Biochemist: How does an antibody grip a mostly helical surface where carboxylates crowd around a few arginines and small hydrophobic patches? That is the problem posed by this site on UPF0122 protein B5F80_07905.

The target: MLEDVVRKGRLLDIYGPLLTERQRRCMEMYFEMDLSLTEIGEELNISRQGAYDMLRRASRSLEEYEERLHLLARNDAAREKLDQAAALLEQGTAEQIEQAAHILKEIEL

The starting Fv, numbered sequentially along each chain: VH: QVQLVESGGGVVQPGRSLRLSCAASGFFFSWRDMHWVRQTPDRGLEWVAIITSSRDKKFYADSVKGRFTISRDNYKNTLYLQMNSLRAEDTAVYFCARVQYLEGSNPLPAYWGQGTLVTVSS VL: DIQMTQSPSTLSASVGDRVTITCRASQSVDDELAWYQQKPGKAPKLLIYKASFLQTGVPSRFSGSGSGTEFTLTISGLQPDDFVTYYCLQLDDPLTFGQGTKVEIK

Modelled complex:
């Protein structure tokens, strides 16, 4: 039905404020709290189909925000480079310090 | 020099509890989603749980849901797995694993510890 | 959940051979598939991600292909260190490993 609960949770962390409050709560109930569509419908006072439709629209919006803004992808790429640079600085040779500085300059925010 | 070291495995009787730890170093632990994965000779690798770096969101395989709890202490750079109501089928080597973010791919467990053996038998 | 079926379960080959290991998913995972190598007593090591991209430090004799439901790992010119076990992993929903393929010396 809905894909990759971990990915949706990550997108919800970044883009959740752009959803309506009802959409955000619906997404949290389904992807974080593992509630069924029926349980979500009872909690929000809507039908099971209404809960499904809300999740589908909210999920599509989250993916569209990421497709346009790429904030998740950019954060992931930056963190990989920061870990790499920090590891070089732990070793601390002059060449490794220079390499770490180069990596830091390559980070795109 | 990513290093993950699991501990806390041992022999326990069915129905008992055990807590595994995974000490992490060589990276910013608080930035990384972390997994537990277990392995048996006859069933191979089985994903157990993930805890996200943001807001400590937790997801579990159906086989352990309600019995196991994943947690983390970002101050101690340590990942935990609390295993309650242990069963014989929980006997396995338990690995912790750190995700790597690769362009265009979903995050995947790329760096693993050496594993710790849990034996559940009467 | 998406089931992953590897074939063969065991493969006998000689040094220098080309071998192919297949993973089949019960439903499409697009290209969200990885291949891991595991030596006895060691943790799995990532070889291939996103079906076909080689992880840094992995020899070029390893290659992957496929999309949707069928995926292959090919090892061109087997080396002595390659006679170990291989797993596929789908990353689409949520994580499922294949049961493994043991490559044995003939």

Structural biologist: It has to cover those patches while accommodating the charges. The structures and binding effects we discuss are all computed, not measured. Each mutant is compared with the reference, the best design so far.

Biochemist: Does heavy-chain Pro107Leu + light-chain Pro94Leu damage the interface?

Structural biologist: No, it likely benefits binding greatly, and becomes the reference. Heavy-chain Pro107 only grazes target Arg10, whereas leucine lies against target Leu2, Glu3 and Val6. Light-chain 94, previously without a steady partner, also reaches Leu2. Either the added packing or relief from proline's backbone constraints could contribute.

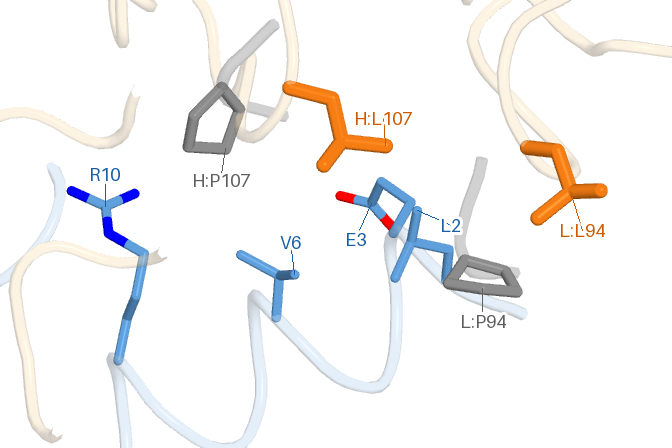
Heavy-chain Pro107Leu + light-chain Pro94Leu, with old side chains gray, new ones orange, and target Leu2, Glu3, Val6 and Arg10 blue. Each close-up shows one of several predicted models, with close polar atoms joined by dashes; a bond that most other predictions lack is treated as absent in the text.

Biochemist: Does heavy-chain Phe59Tyr + Tyr101Arg raise, lower or preserve binding?

Structural biologist: It lowers predicted binding sharply. Position 59 loses target Val5, while 101 loses packing with target Asp76 and a backbone hydrogen bond to Glu80. The new arginine also sits beside target Arg10, suggesting repulsion.

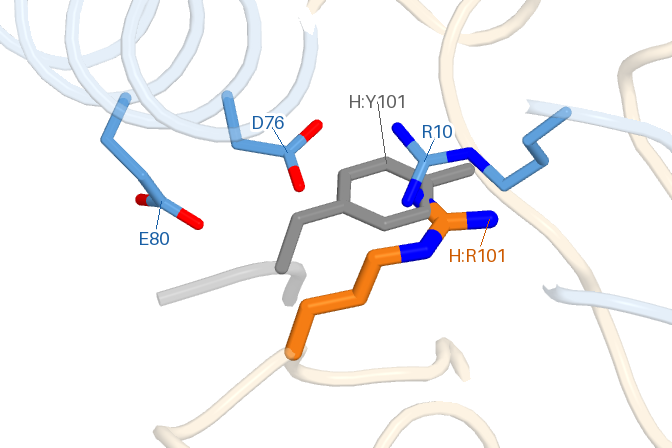
Heavy-chain Tyr101Arg with target Arg10, Asp76 and Glu80.

Biochemist: Is heavy-chain Phe28Tyr + light-chain Leu91Trp worth it?

Structural biologist: Probably not; binding is predicted to fall steeply. Tyrosine keeps the backbone hydrogen bond to target Asp83, and tryptophan adds a hydrogen bond to target Glu3. Contacts elsewhere come and go, leaving no clear explanation.

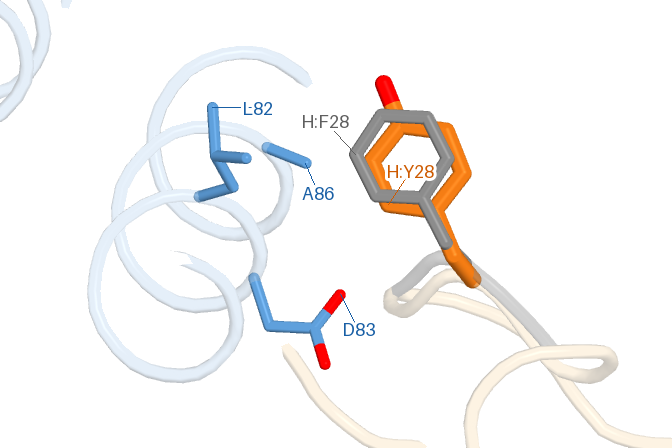
Heavy-chain Phe28Tyr with target Leu82, Asp83 and Ala86.

Biochemist: Could heavy-chain Asp33Gly + Arg55Lys give a tighter hold?

Structural biologist: Yes, a tighter hold is predicted, and both carry forward. Glycine gives up only a glancing contact with target Val6. Lysine stays against target Glu32, here without arginine's salt bridges to Asp13 and Glu28, while heavy-chain Arg98 gains one to target Glu80. Removing a carboxylate near an acidic surface may help.

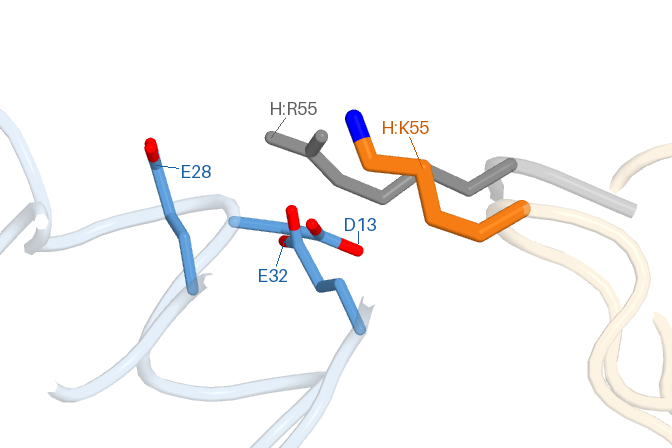
Heavy-chain Arg55Lys with target Asp13, Glu28 and Glu32.

Biochemist: Would heavy-chain Phe28Leu + Tyr111Arg bind better or worse than the reference?

Structural biologist: Far worse, by prediction. Leucine keeps the backbone hydrogen bond but loses the ring's packing against target Asp83 and Ala86. The new arginine finds no steady partner, and heavy-chain Arg98 loses its salt bridge.

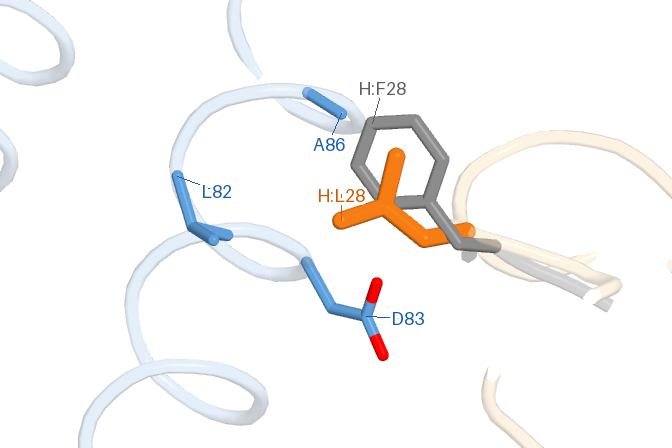
Heavy-chain Phe28Leu with target Leu82, Asp83 and Ala86.

Biochemist: Is heavy-chain Ile50Val + Phe59Leu neutral?

Structural biologist: No, it is predicted to be very detrimental. Position 50 loses its faint contact with target Leu2, and 59 lets go of target Val5. The smaller side chains probably leave this hydrophobic patch less well covered.

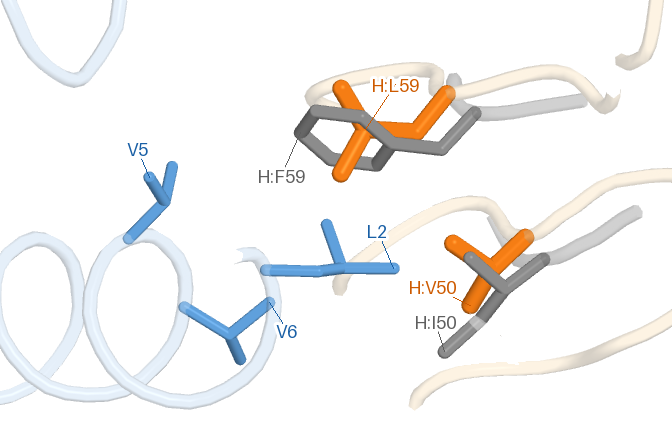
Heavy-chain Ile50Val + Phe59Leu with target Leu2, Val5 and Val6.

Biochemist: Would heavy-chain Arg32Trp + Tyr101Trp harm the interface?

Structural biologist: Yes, binding likely suffers badly. Both indoles reach target Arg79, but position 32 trades salt bridges with target Glu80 and Asp83 for packing and a hydrogen bond. Light-chain hydrogen bonds to target Leu2 and Glu3 also vanish, so the bulk may shift the fit.

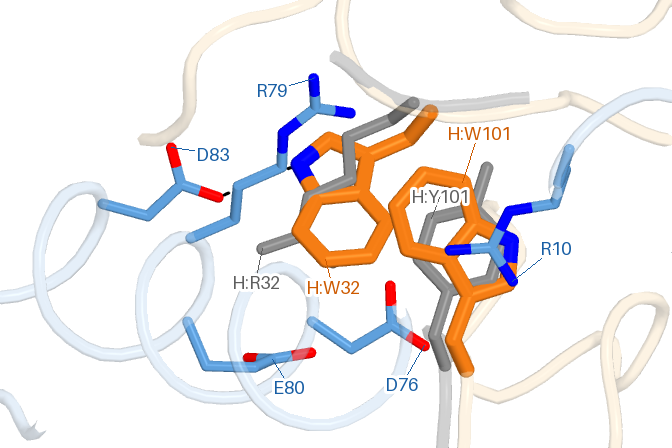
Heavy-chain Arg32Trp + Tyr101Trp with target Arg10, Asp76, Arg79, Glu80 and Asp83.

Biochemist: Does binding rise, fall or hold with heavy-chain Gly104Trp + light-chain Leu95Phe?

Structural biologist: Computed binding falls a long way. Tryptophan reaches target Glu66 and phenylalanine meets target Leu2, but heavy-chain Asn106 loses packing with target Glu3 and Arg7. Either larger residue might disturb CDR-H3.

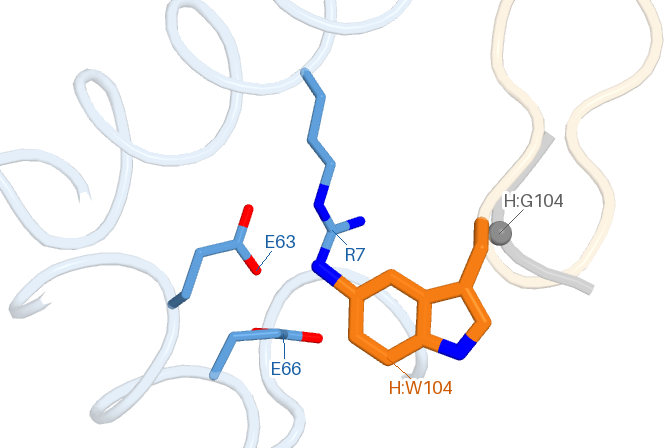
Heavy-chain Gly104Trp with target Arg7, Glu63 and Glu66.

Biochemist: What about heavy-chain Trp31Glu + Tyr101His? Worthwhile?

Structural biologist: Probably not; weaker binding is expected. Histidine keeps tyrosine's packing and adds a hydrogen bond to target Arg10. However, tryptophan spans target Arg79, Leu82 and Asp83, while glutamate touches only Arg79. That lost coverage may outweigh the new bond.

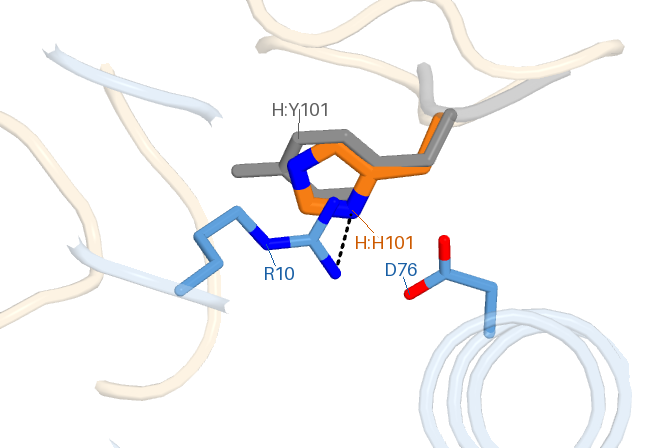
Heavy-chain Tyr101His with target Arg10 and Asp76.

Biochemist: Could light-chain Glu32Phe + Asp92Leu tighten the grip?

Structural biologist: Yes, the modelled grip is tighter, making this the reference. Phenylalanine rests against target Glu3 where a like charge sat before. Leucine keeps contact with target Met1 and a backbone hydrogen bond to Glu3, though the one to Leu2 goes. Less repulsion is a plausible reason.

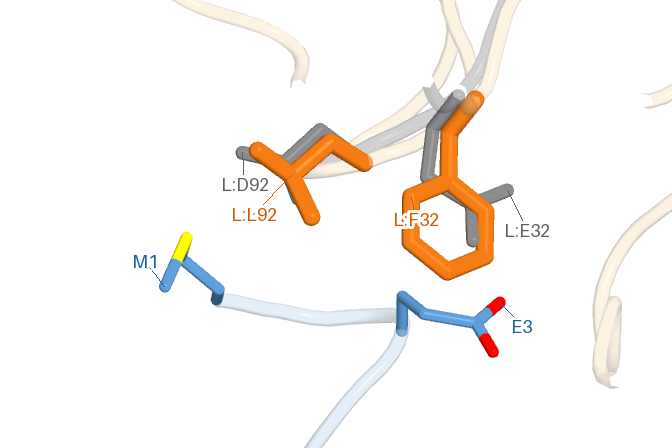
Light-chain Glu32Phe + Asp92Leu with target Met1 and Glu3.

Biochemist: Is the heavy-chain Asn106Tyr + light-chain Leu95Phe mutant better or worse?

Structural biologist: Much worse than the reference, the predictions say. Tyrosine gains target Asp76 but gives up asparagine's side-chain hydrogen bonds to target Glu3 and Arg10. Those may matter, although phenylalanine, again against target Leu2, could share the blame.

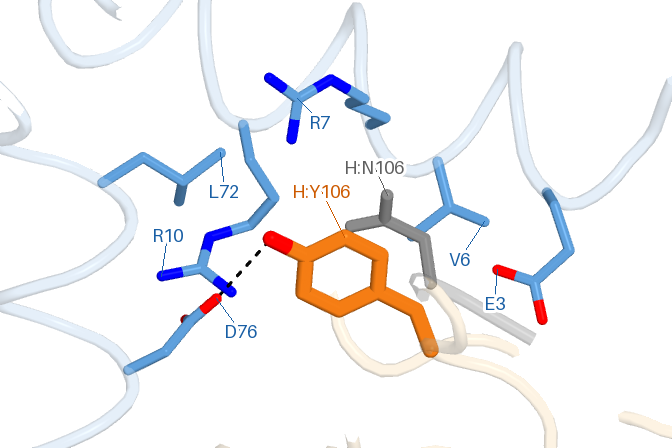
Heavy-chain Asn106Tyr with target Glu3, Val6, Arg7, Arg10 and Asp76.

Biochemist: Is heavy-chain Lys57Glu + light-chain Leu95Gln a neutral change?

Structural biologist: No, a large loss is predicted. Lysine forms a salt bridge with target Asp34 and a hydrogen bond to the backbone of target Phe31. Glutamate loses both and probably repels target Glu32. Glutamine, like leucine, only brushes target Leu2.

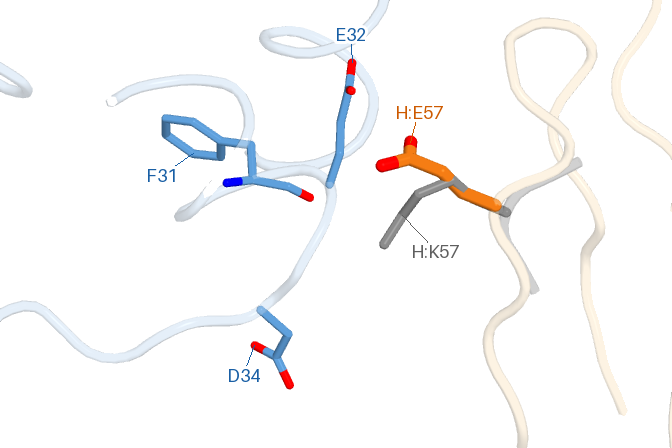
Heavy-chain Lys57Glu with target Phe31, Glu32 and Asp34.

Biochemist: Does heavy-chain Arg32Lys + Leu107Asn damage the interface?

Structural biologist: No, binding likely holds, though the reference stays. Lysine retains the salt bridge to target Asp83 but not Glu80. Asparagine loses target Leu2, keeps Val6 and hydrogen-bonds to Glu3, perhaps an even trade.

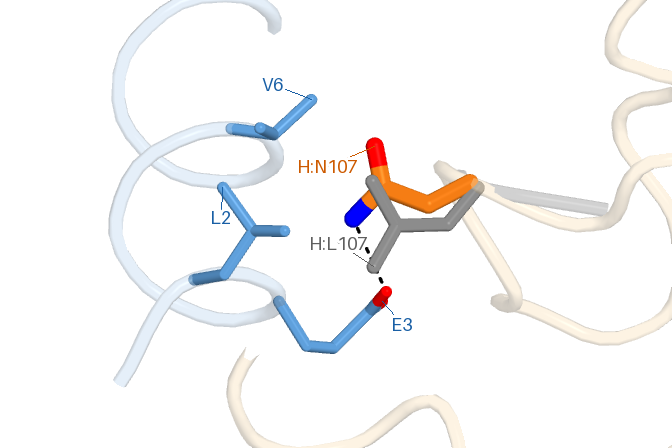
Heavy-chain Leu107Asn with target Leu2, Glu3 and Val6.

Biochemist: Would heavy-chain Ser105His + light-chain Phe32Tyr raise, lower or preserve binding?

Structural biologist: Preserve it, by prediction, and neither mutation is kept. Histidine skims target Glu3 as serine does, and either aromatic ring rests against that same glutamate.

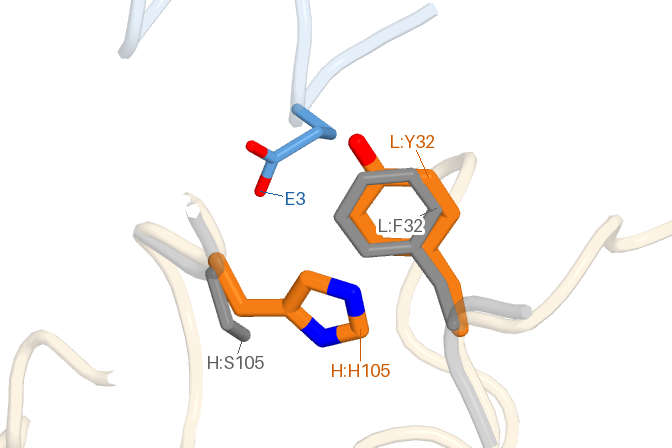
Heavy-chain Ser105His + light-chain Phe32Tyr with target Glu3.

Biochemist: Is heavy-chain Lys57Asn + light-chain Leu94Ser worth making?

Structural biologist: Not for binding; little change is expected, so the reference stands. Asparagine keeps only the packing with target Glu32, suggesting that lysine's salt bridge is dispensable. Light-chain 94 by now hardly reaches target Leu2 with either side chain.

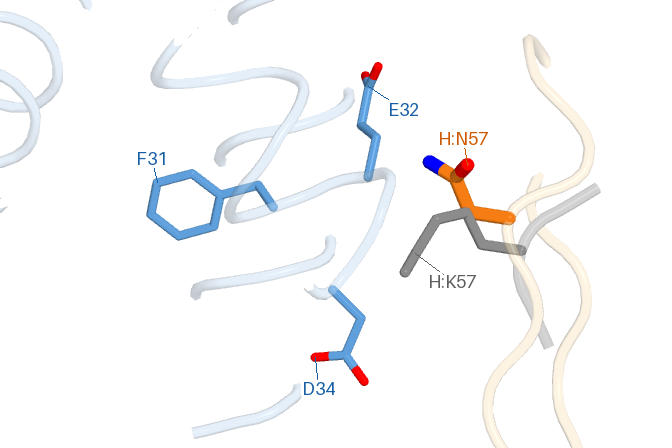
Heavy-chain Lys57Asn with target Phe31, Glu32 and Asp34.

Biochemist: Could heavy-chain Arg32Tyr + Gln100Leu strengthen the hold?

Structural biologist: No, the predicted hold stays similar, and neither carries forward. Tyrosine replaces the salt bridges with packing and a hydrogen bond at target Asp83, while leucine loses glutamine's hydrogen bond to target Glu80. Heavy-chain 32 apparently need not be charged.

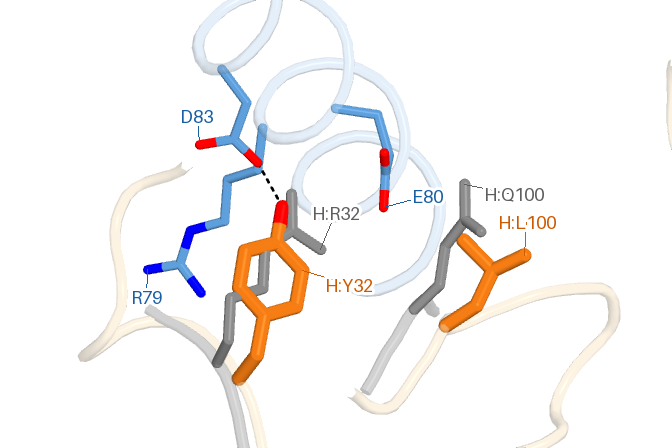
Heavy-chain Arg32Tyr + Gln100Leu with target Arg79, Glu80 and Asp83.

Biochemist: Would heavy-chain Trp31Gln + light-chain Asp93Phe bind better or worse?

Structural biologist: Worse than the reference, as modelled. Glutamine hydrogen-bonds to target Arg79 but loses Leu82 and Asp83. Phenylalanine still touches target Met1 and bonds to Leu2, now through its own backbone, so the missing indole seems the likelier cause.

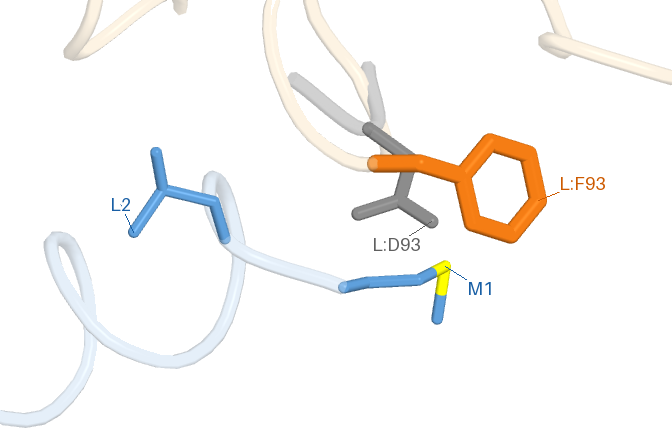
Light-chain Asp93Phe with target Met1 and Leu2.

Biochemist: Which design comes out best?

Structural biologist: The one with heavy-chain Asp33Gly + Arg55Lys + Pro107Leu and light-chain Glu32Phe + Asp92Leu + Pro94Leu. It is predicted to bind far better than the start. Its interface is confidently modelled, and there heavy-chain Lys55 does form a salt bridge with target Asp13.

Its sequence: VH: QVQLVESGGGVVQPGRSLRLSCAASGFFFSWRGMHWVRQTPDRGLEWVAIITSSKDKKFYADSVKGRFTISRDNYKNTLYLQMNSLRAEDTAVYFCARVQYLEGSNLLPAYWGQGTLVTVSS VL: DIQMTQSPSTLSASVGDRVTITCRASQSVDDFLAWYQQKPGKAPKLLIYKASFLQTGVPSRFSGSGSGTEFTLTISGLQPDDFVTYYCLQLLDLLTFGQGTKVEIK

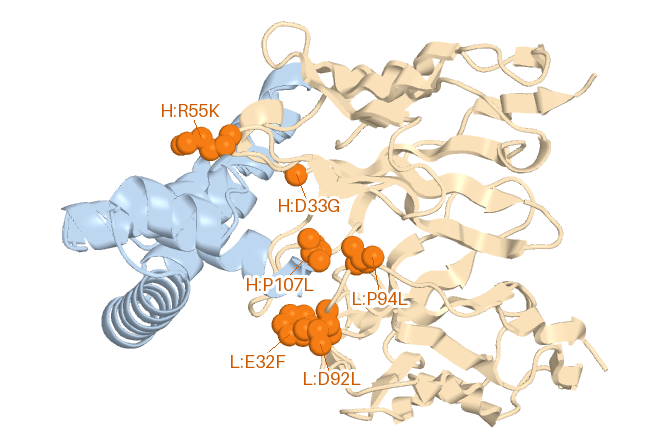
The final complex, with the target pale blue, the binder pale orange and side chains that differ from the start as orange spheres.

Biochemist: So what does this target want from a binder?

Structural biologist: Mutations come in pairs here, so individual preferences are inferences. The predictions favor keeping the heavy-chain aromatics: Phe28 against target Asp83 and Ala86, Trp31 across target Arg79 and Leu82, Phe59 on target Leu2 and Val5, and Tyr101 against target Arg10 and Asp76.

Near the target's N-terminus, they favor hydrogen bonding from heavy-chain Asn106, leucine or asparagine at heavy-chain 107 to reach target Val6, and uncharged residues at light-chain 32 and 92. Heavy-chain Arg32 and Arg98 complement target Glu80 and Asp83, although lysine or tyrosine can serve at 32.

They disfavor carboxylates beside target Glu3 or Glu32, arginine beside target Arg10, extra bulk at heavy-chain 104 or 106, replacement of light-chain Leu95, and smaller side chains over the hydrophobic patches.